# Design review: a helical minibinder against UPF0311 protein GE253_06185

The starting design was a 63-residue minibinder that laid two helices and a C-terminal loop across the strands and neighbouring loops of its target, UPF0311 protein GE253_06185 from Alphaproteobacteria. All structures here were modelled, and every effect on binding is a prediction, not a measurement.

Target sequence: MPREAKPTELAPALEAGDRLRSPGHGMRGEDNTMKYLLLWLMLLWPVSVQAYEAVPSPTLRLVLQARVTISPAVEVGDSDHGKRRFIPITGGSFTGEGIKGEVLAGGADWQLDRPDGVRELDALYSLRTDDGAVIIVHNKGLSVPDPRYLMTIPAFHAPAGKYEWLNRHVFVGRVSPVPGGGAVIISVFAAKG

Starting design: DEPMTESEFLAYMLEMLEDAMWDAAEDGADPEEAEALEKAFDEVSELYFEVADEEGAEPAEDW

The two are predicted to dock like this:
């Protein structure tokens, strides 16, 4: 969805003074012009520009890293939605803050190559923790070539209990290649505002 | 703000290693160089999680 907001709300100081019109009375009158000059000077009160309070950036911390094994991409080809492909996920392992285990086979990264050159990533797969919980990962992102931009927004669906906090936080992800192919490394950062 | 913690520096090193791994993959680096980058990435990753645990930072769960 395109951005609708514009940085248009900081009015210049002249906006407050732009509507000031000389009423003309002091210039037409024969009365004490000093009184009317002082009144006119009062009407020129400077308009203070209020500074916007700076919003601090969110904090990101690496909390989970997965080595995800993959098979070669399966090309669907061109369609009315762009060029489709998917990359099967075959397994792997992960470790993180208070969590570790394996990547389950059976998921895939469903990709779309858009006409504007952006590749949309849409991975859906599962993790199994070493204590037996199963967590669904839905990791969407964008891959843009030159200059390279590859970022994702992984979301988790963990069962109630020890890992449920994953369902209540926002994450961003980075992708690293593995030499020779056959795997990618996903680094997951938790956001704190 | 506060200076970068050791774990934060290690995470920054991972970012630089990742960029190098991408450059190697795109430019066709020799297999020995590419493998060395991956090994360094894995070693820094292991150290990161050890150091972050030792630092005792507020768990992200509590954010």
């Amino acid at each position: 969805m395109p951005r609708e907001a514009k940085p248009t709300e900081l009015a210049p100081a002249l906006e407050a003074g732009d509507r000031l019109r000389s009423p003309g009375h002091g210039m037409r009158g024969e009365d004490n012009t000093m009184k009317y000059l002082l009144l006119w000077l009062m009407l020129l009160w400077p308009v203070s520009v209020q500074a916007y309070e700076a919003v601090p950036s969110p904090t990101l911390r690496l909390v989970l890293q997965a080595r995800v094994t993959i098979s070669p991409a399966v090309e669907v080809g061109d369609s009315d939605h762009g060029k489709r492909r998917f990359i099967p996920i075959t397994g792997g392992s992960f470790t993180g803050e208070g969590i570790k285990g394996e990547v389950l086979a059976g998921g895939a990264d469903w990709q779309l190559d858009r006409p504007d050159g952006v590749r949309e990533l849409d991975a859906l797969y599962s993790l199994r923790t070493d204590d037996g919980a199963v967590i669904i990962v839905h990791n969407k992102g964008l891959s843009v070539p030159d200059p390279r931009y590859l970022m994702t927004i992984p979301a988790f669906h963990a069962p109630a209990g020890k890992y449920e906090w994953l369902n209540r936080h926002v994450f961003v992800g980075r992708v690293s290649p593995v030499p020779g192919g056959g795997a990618v490394i996903i680094s997951v950062f938790a956001a704190k505002g | 703000d506060e200076p970068m913690t050791e774990s934060e520096f290690l995470a920054y090193m991972l970012e630089m290693l990742e960029d190098a791994m991408w450059d190697a993959a795109e430019d066709g680096a020799d297999p020995e160089e590419a493998e060395a980058l991956e090994k360094a990435f894995d070693e820094v990753s292991e150290l990161y999680f050890e150091v972050a645990d030792e630092e005792g930072a507020e768990p992200a769960e509590d954010w």

On the binder's first helix, Glu18 and Glu26 formed salt bridges with target Arg174 and Arg148, while Trp22 rested against target Arg148, Leu150 and Pro177. On the second, Glu38 paired with target Arg67, Phe41 and Ser45 met target Gln65, and Phe49 covered target Leu62 to Gln65, Thr95 and Gly96. The binder's loop ran past target Trp165 and ended with Trp63 against target Arg61 and Ala190 to Lys192.

Each trial changed the parent, meaning the best design up to that point.

## Trial 1: A34W, F41Y, S45T

Here A34W, F41Y and S45T were examined, and predicted binding was diminished. Binder Trp34 reached beyond target Pro179 to Pro177 and Val178. Binder Tyr41 gained hydrogen bonds to target Gln65 and Ser187 but left Ser176, and Thr45 kept serine's bond to Gln65. Although binder Phe49 slipped off Gln65, these mostly richer contacts did not explain the decline.

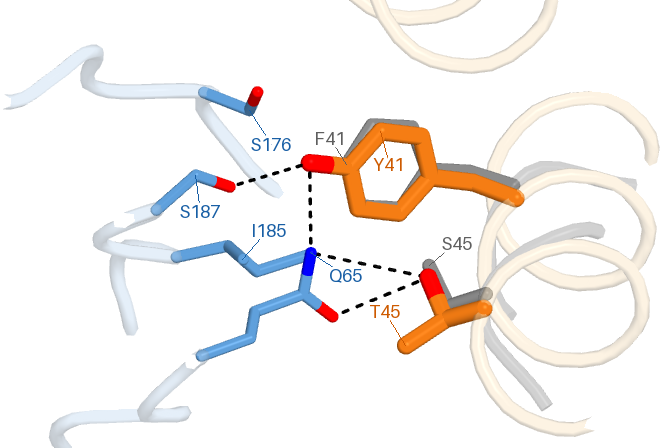
F41Y and S45T near target Gln65 and Ser187, with old side chains gray, new ones orange and target residues blue. Each close-up shows one of several predicted models, with close polar atoms joined by dashes; the text goes by what most predictions agree on, which may be fewer bonds.

## Trial 2: E18Q, M21F, F49L

E18Q, M21F and F49L together greatly weakened predicted affinity. The variant had no reliable placement, so its contacts could not be read. Glutamine removed the charge that had paired with target Arg174, and leucine removed the ring spanning target Leu62 and its neighbours. Either loss may have mattered, as may the new ring facing target Pro177.

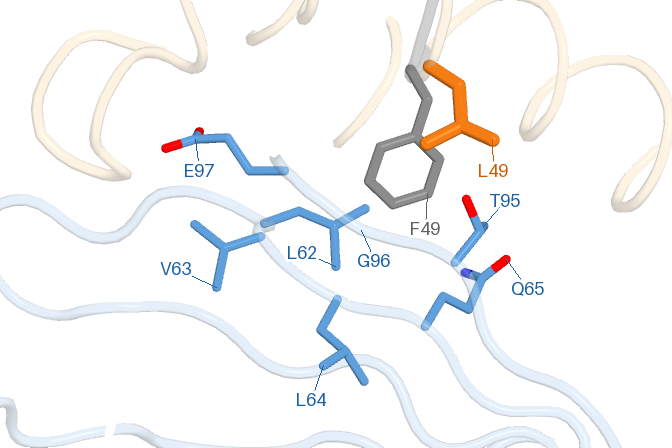
F49L, overlaid on the parent's pose, beside target Leu62 to Gln65 and Thr95 to Glu97.

## Trial 3: M21E, E38Q, W63Y

Computed binding strength for the M21E, E38Q, W63Y variant seemed far lower than the parent's. No dependable pose emerged. The changes put a charge where methionine had touched target Pro177, neutralized the partner of target Arg67 and shrank the terminal ring, and their effects could not be separated.

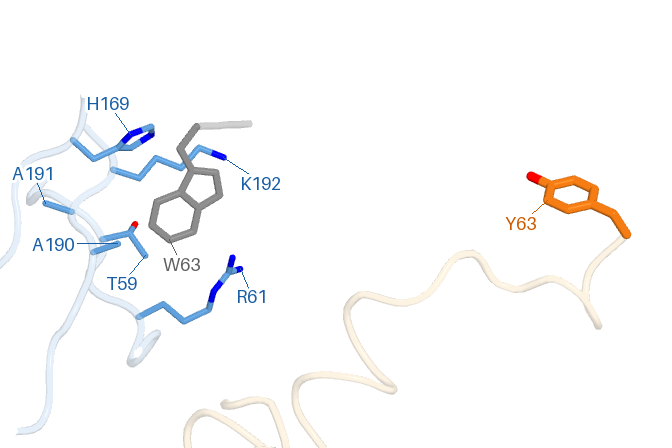
W63Y, overlaid on the parent's pose, near target Arg61, His169 and Ala190 to Lys192.

## Trial 4: E61Q

With E61Q, modelled binding came out much weaker than for the parent. Binder Glu61 had leaned on target Trp165, whereas Gln61 hydrogen-bonded to target Arg174 in a shifted pose. Binder Glu18 and Trp22 lost their hydrogen bonds to target Ser176 and the Val175 backbone. The amide may have favored another position for the loop, disturbing even the first helix.

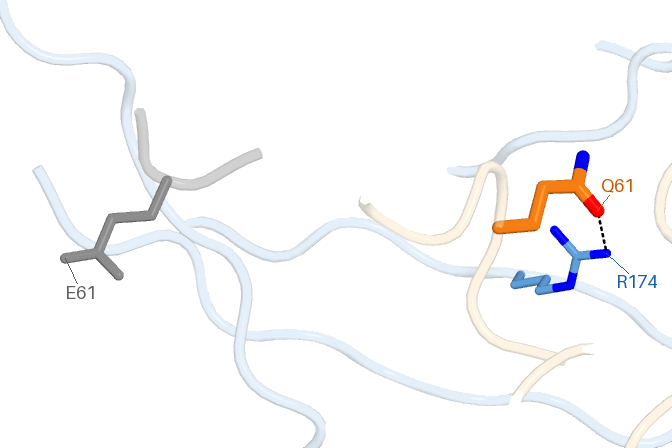
E61Q and target Arg174, with the parent overlaid on the variant's pose.

## Trial 5: E15R, M21W, A60L

Swapping in E15R, M21W and A60L gave a far weaker predicted binder, whose placement was uncertain. Binder Glu15 had touched target Arg174, so arginine there may have been repelled. Tryptophan and leucine also added bulk where smaller residues had fitted against target Pro177 and Trp165.

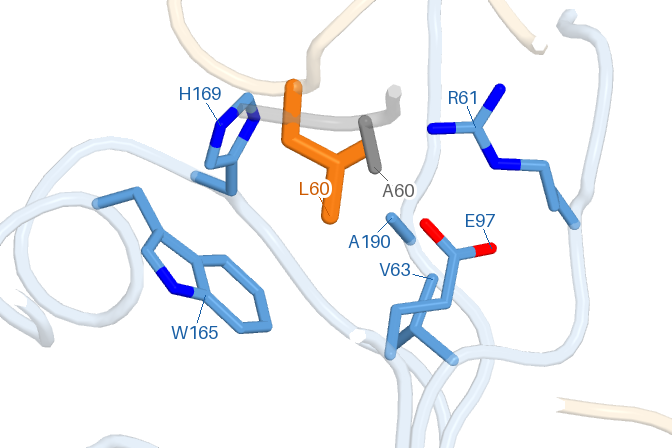
A60L among target Arg61, Glu97, Trp165 and His169.

## Trial 6: E35H, E38V, F41I

This trial examined E35H, E38V and F41I, which reduced predicted binding. Binder Val38 touched target Val178 but could not replace the salt bridge to Arg67. Binder Ile41 only grazed target Gln65 and Ile185, and His35 found no lasting partner. The pose moved, plausibly because the second helix had loosened at two places.

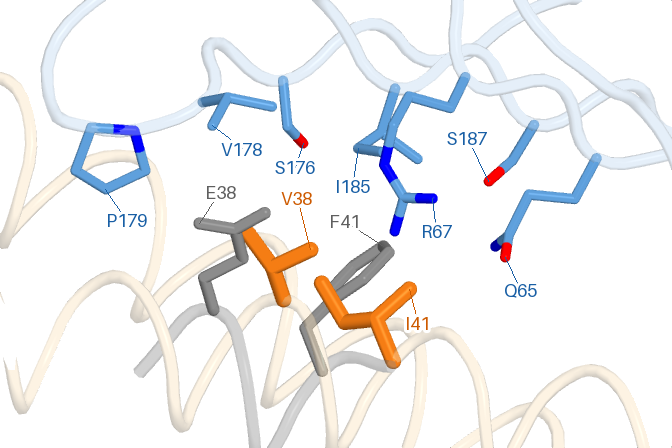
F41I and E38V near target Gln65, Arg67, Val178 and Ile185.

## Trial 7: P59F

P59F left predicted affinity about where it was. The proline had only brushed target Arg61 and Glu97, and phenylalanine made no stable contact. Binder Glu58 and Ala60 lost their backbone hydrogen bonds, while Trp63 gained contact with target His169, suggesting that the loop could tolerate some rearrangement. The starting design remained the parent.

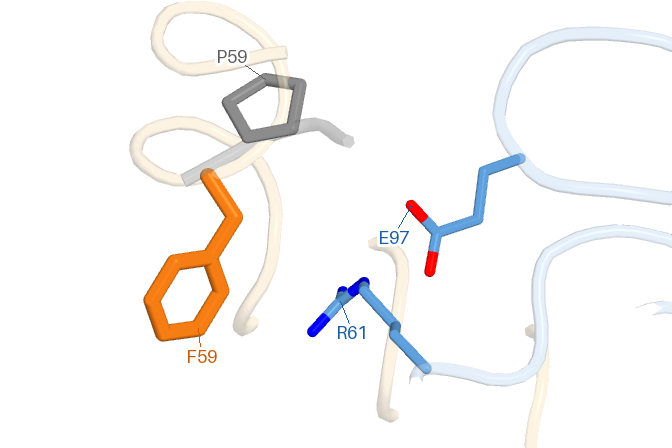
P59F with target Arg61 and Glu97.

## Trial 8: E38I, F49I, E61L

For the E38I, F49I, E61L variant, modelled binding strength appeared far below the parent's. Binder Ile38 lay against target Val178 and Pro179, with no bridge to Arg67. Of the broad patch that phenylalanine had covered, binder Ile49 reached only target Gly96. Binder Leu61 still met target Trp165, making the other two changes the likelier causes.

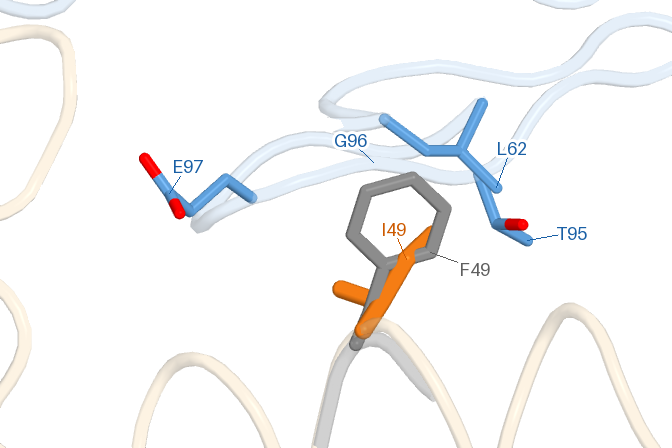
F49I near target Leu62, Thr95 and Gly96, with the parent overlaid on the variant's pose.

## Trial 9: F41N

With F41N, predicted binding came out stronger, and this variant became the parent. Phenylalanine had covered target Gln65, Ser176 and Ile185; asparagine instead hydrogen-bonded to Gln65. Binder Trp22, Ala24 and Glu38 gained contacts with target Ser176, Pro179 and Val178 respectively, though Glu18, Met21 and Phe49 gave up some of theirs.

A small polar side chain probably suited this partly polar surface and let the helices settle. Tyrosine had also bonded to target Gln65 in trial 1, so size may have mattered as much as the bond.

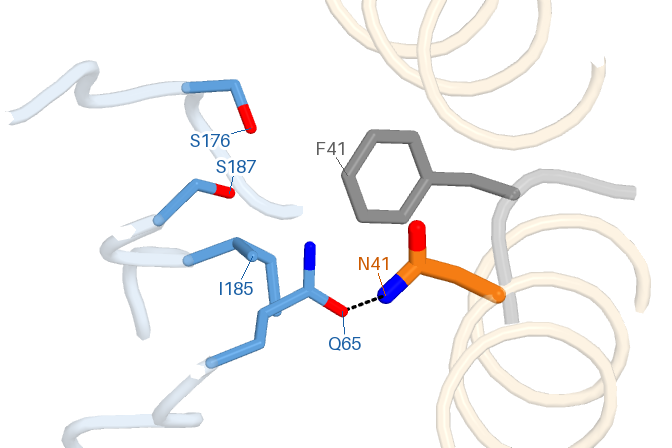
F41N beside target Gln65, Ser176, Ile185 and Ser187.

## Trial 10: F49Q, E61F, W63D

Once F49Q, E61F and W63D were swapped in, the design ended up a much weaker binder in the model, with no trustworthy pose. Binder Phe49 and Trp63 had each spread a ring over the target's strands. Polar replacements presumably sacrificed that packing, although E61F may have contributed.

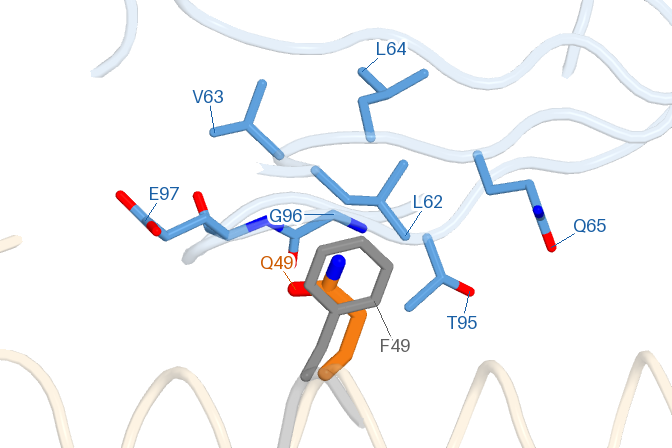
F49Q, overlaid on the parent's pose, near target Leu62, Val63, Thr95 and Gly96.

## Trial 11: E15L, E58I, E61S

Here E15L, E58I and E61S were examined; predicted binding was essentially unaffected, and the parent stayed. Binder Leu15 gained contact with target Arg174, and Ser61 remained against target Trp165. Binder Ile58 kept the backbone hydrogen bond to target Arg61 but lost the salt bridge to Lys192. That bridge was perhaps dispensable, or offset by the other changes.

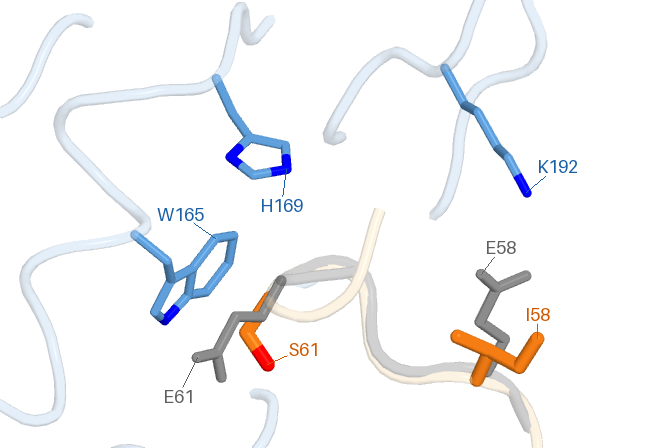
E61S and E58I with target Trp165, His169 and Lys192.

## Trial 12: F49H, E58D, P59R

F49H, E58D and P59R sharply weakened computed affinity. None of the new residues held a contact, so the packing around target Leu62 and the bridge to target Lys192 disappeared. The binder shifted, also separating its Glu26 from target Arg148. Histidine may have been too small and polar to stand in for phenylalanine.

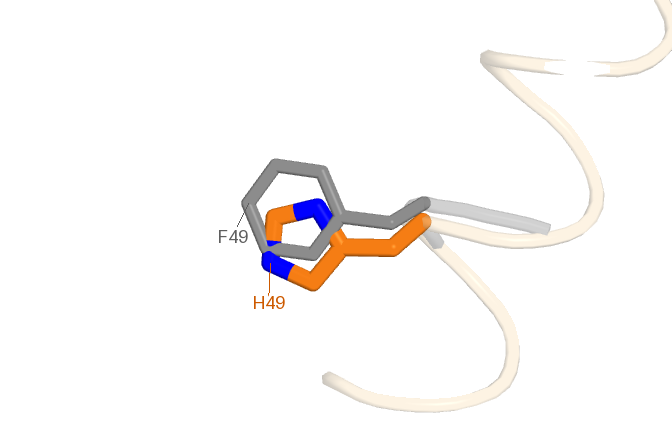
F49H, with the parent overlaid on the variant's pose.

## Trial 13: E46K, Y48A, F49M

Predicted binding strength for the E46K, Y48A, F49M variant seemed lower than the parent's. Binder Ala48 lost tyrosine's packing against target Leu62 and its hydrogen bond to that residue's backbone. Binder Met49 retained target Leu62, Val63 and Gly96, a partial fit that may have limited the damage. Binder Lys46, like the glutamate before it, only skimmed target Thr95.

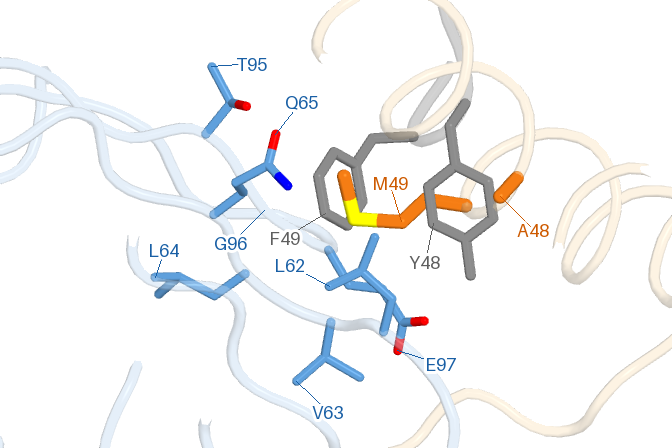
F49M and Y48A near target Leu62 to Gln65 and Thr95 to Glu97.

## Trial 14: F49L, A60F, E61F

With F49L, A60F and E61F, computed binding came out far weaker. In a displaced pose, binder Leu49 and Phe60 had no lasting contacts, and position 61 moved from target Trp165 to Leu62. The backbone bonds from binder Ala60 to target Glu97 and His169 were gone. Adjacent rings may have crowded the loop while leucine underfilled the site of binder Phe49.

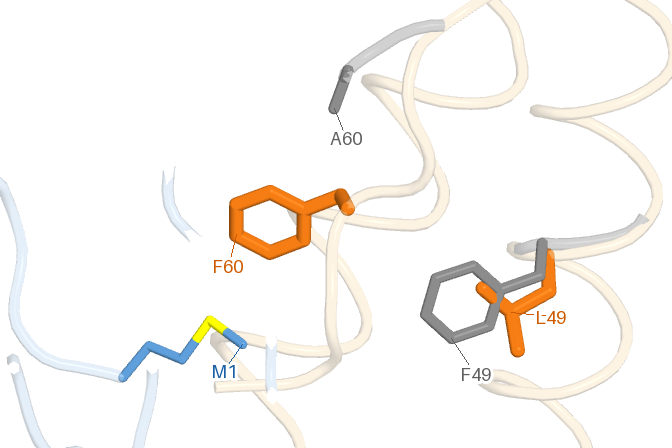
F49L and A60F with target Met1, the parent overlaid on the variant's pose.

## Trial 15: A34Y, S45Y, F49Y

Swapping in A34Y, S45Y and F49Y produced a far weaker predicted binder that could not be placed reliably. Binder Ala34 and Ser45 had sat directly against target Pro179 and Gln65, perhaps leaving little room for tyrosines. The added hydroxyl at position 49 could not be judged separately.

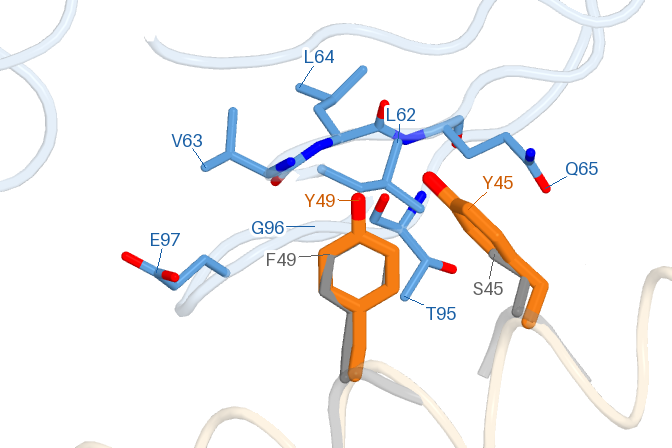
F49Y and S45Y, overlaid on the parent's pose, near target Leu62, Gln65 and Thr95.

## Trial 16: A24E, A34Q, P59K

This trial examined A24E, A34Q and P59K, and modelled binding was diminished. Binder Glu24 and Gln34 touched target Pro179 as the alanines had, and Lys59 stayed at the fringe of target Arg61 and Glu97. The contacts offered no explanation, though the nonpolar ring of Pro179 may prefer small nonpolar neighbours.

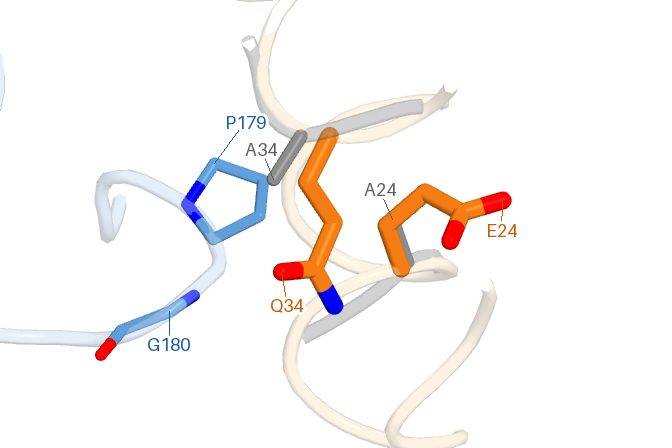
A34Q and A24E around target Pro179 and Gly180.

## Trial 17: E38D, E46K, E61S

E38D, E46K and E61S improved predicted affinity, and all three were carried forward. Binder Asp38 kept the salt bridge to target Arg67 and the contact with Val178. Binder Ser61 stayed on target Trp165, and Lys46 scarcely reached target Thr95. Shorter side chains at 38 and 61 may have made the same contacts with less loss of flexibility, but no single change could be credited.

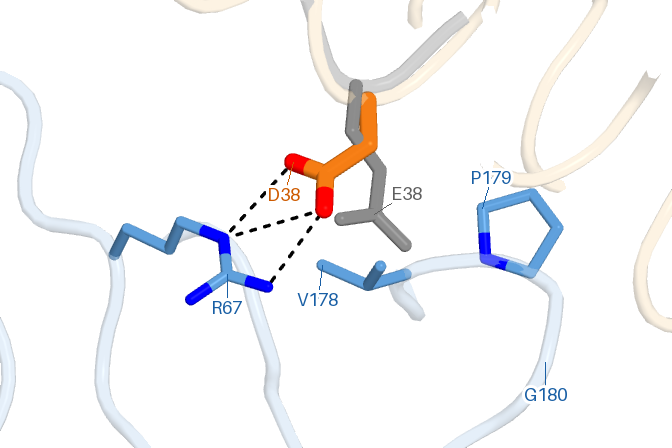
E38D beside target Arg67, Val178, Pro179 and Gly180.

## The design carrying E38D, F41N, E46K and E61S

The trial 17 variant was the best overall, with a confidently modelled interface and stronger predicted binding than the starting design.

Final design: DEPMTESEFLAYMLEMLEDAMWDAAEDGADPEEAEALDKANDEVSKLYFEVADEEGAEPASDW

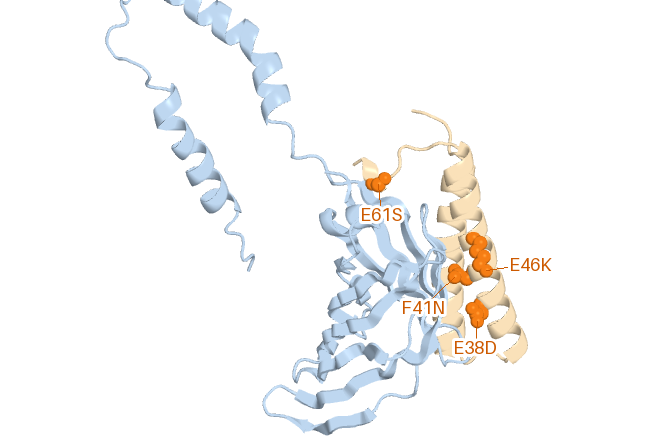
The whole final complex, with the target pale blue, the binder pale orange and the side chains from E38D, F41N, E46K and E61S as orange spheres.

## What this target wants from a binder

The predictions favored phenylalanine at binder position 49, spread over target Leu62 to Leu64 and Thr95 to Glu97. Every variant replacing it fared worse, although each carried other changes. Similar but thinner evidence supported binder Tyr48 against target Leu62, and binder Trp63 against target Arg61 and Ala190 to Lys192. Binder Trp22 remained against target Leu150 and Pro177 in the final design but was never varied.

Around these rings, the favored designs placed acids at binder positions 18, 26 and 38, facing target Arg174, Arg148 and Arg67. Target Gln65 was best served by small hydrogen-bonding partners, binder Asn41 and Ser45, and F41N was the only predicted gain traceable to one change. Small residues also suited binder positions 24 and 34, as alanines beside target Pro179, and 60 and 61, as alanine and serine beside target Trp165.

The predictions argued directly against glutamine at binder position 61. From combined changes, and so less firmly, they also argued against replacing Met21, removing the charge at 38, or adding bulk at 34, 45 and 60. Extra contacts alone were a poor guide to stronger predicted binding.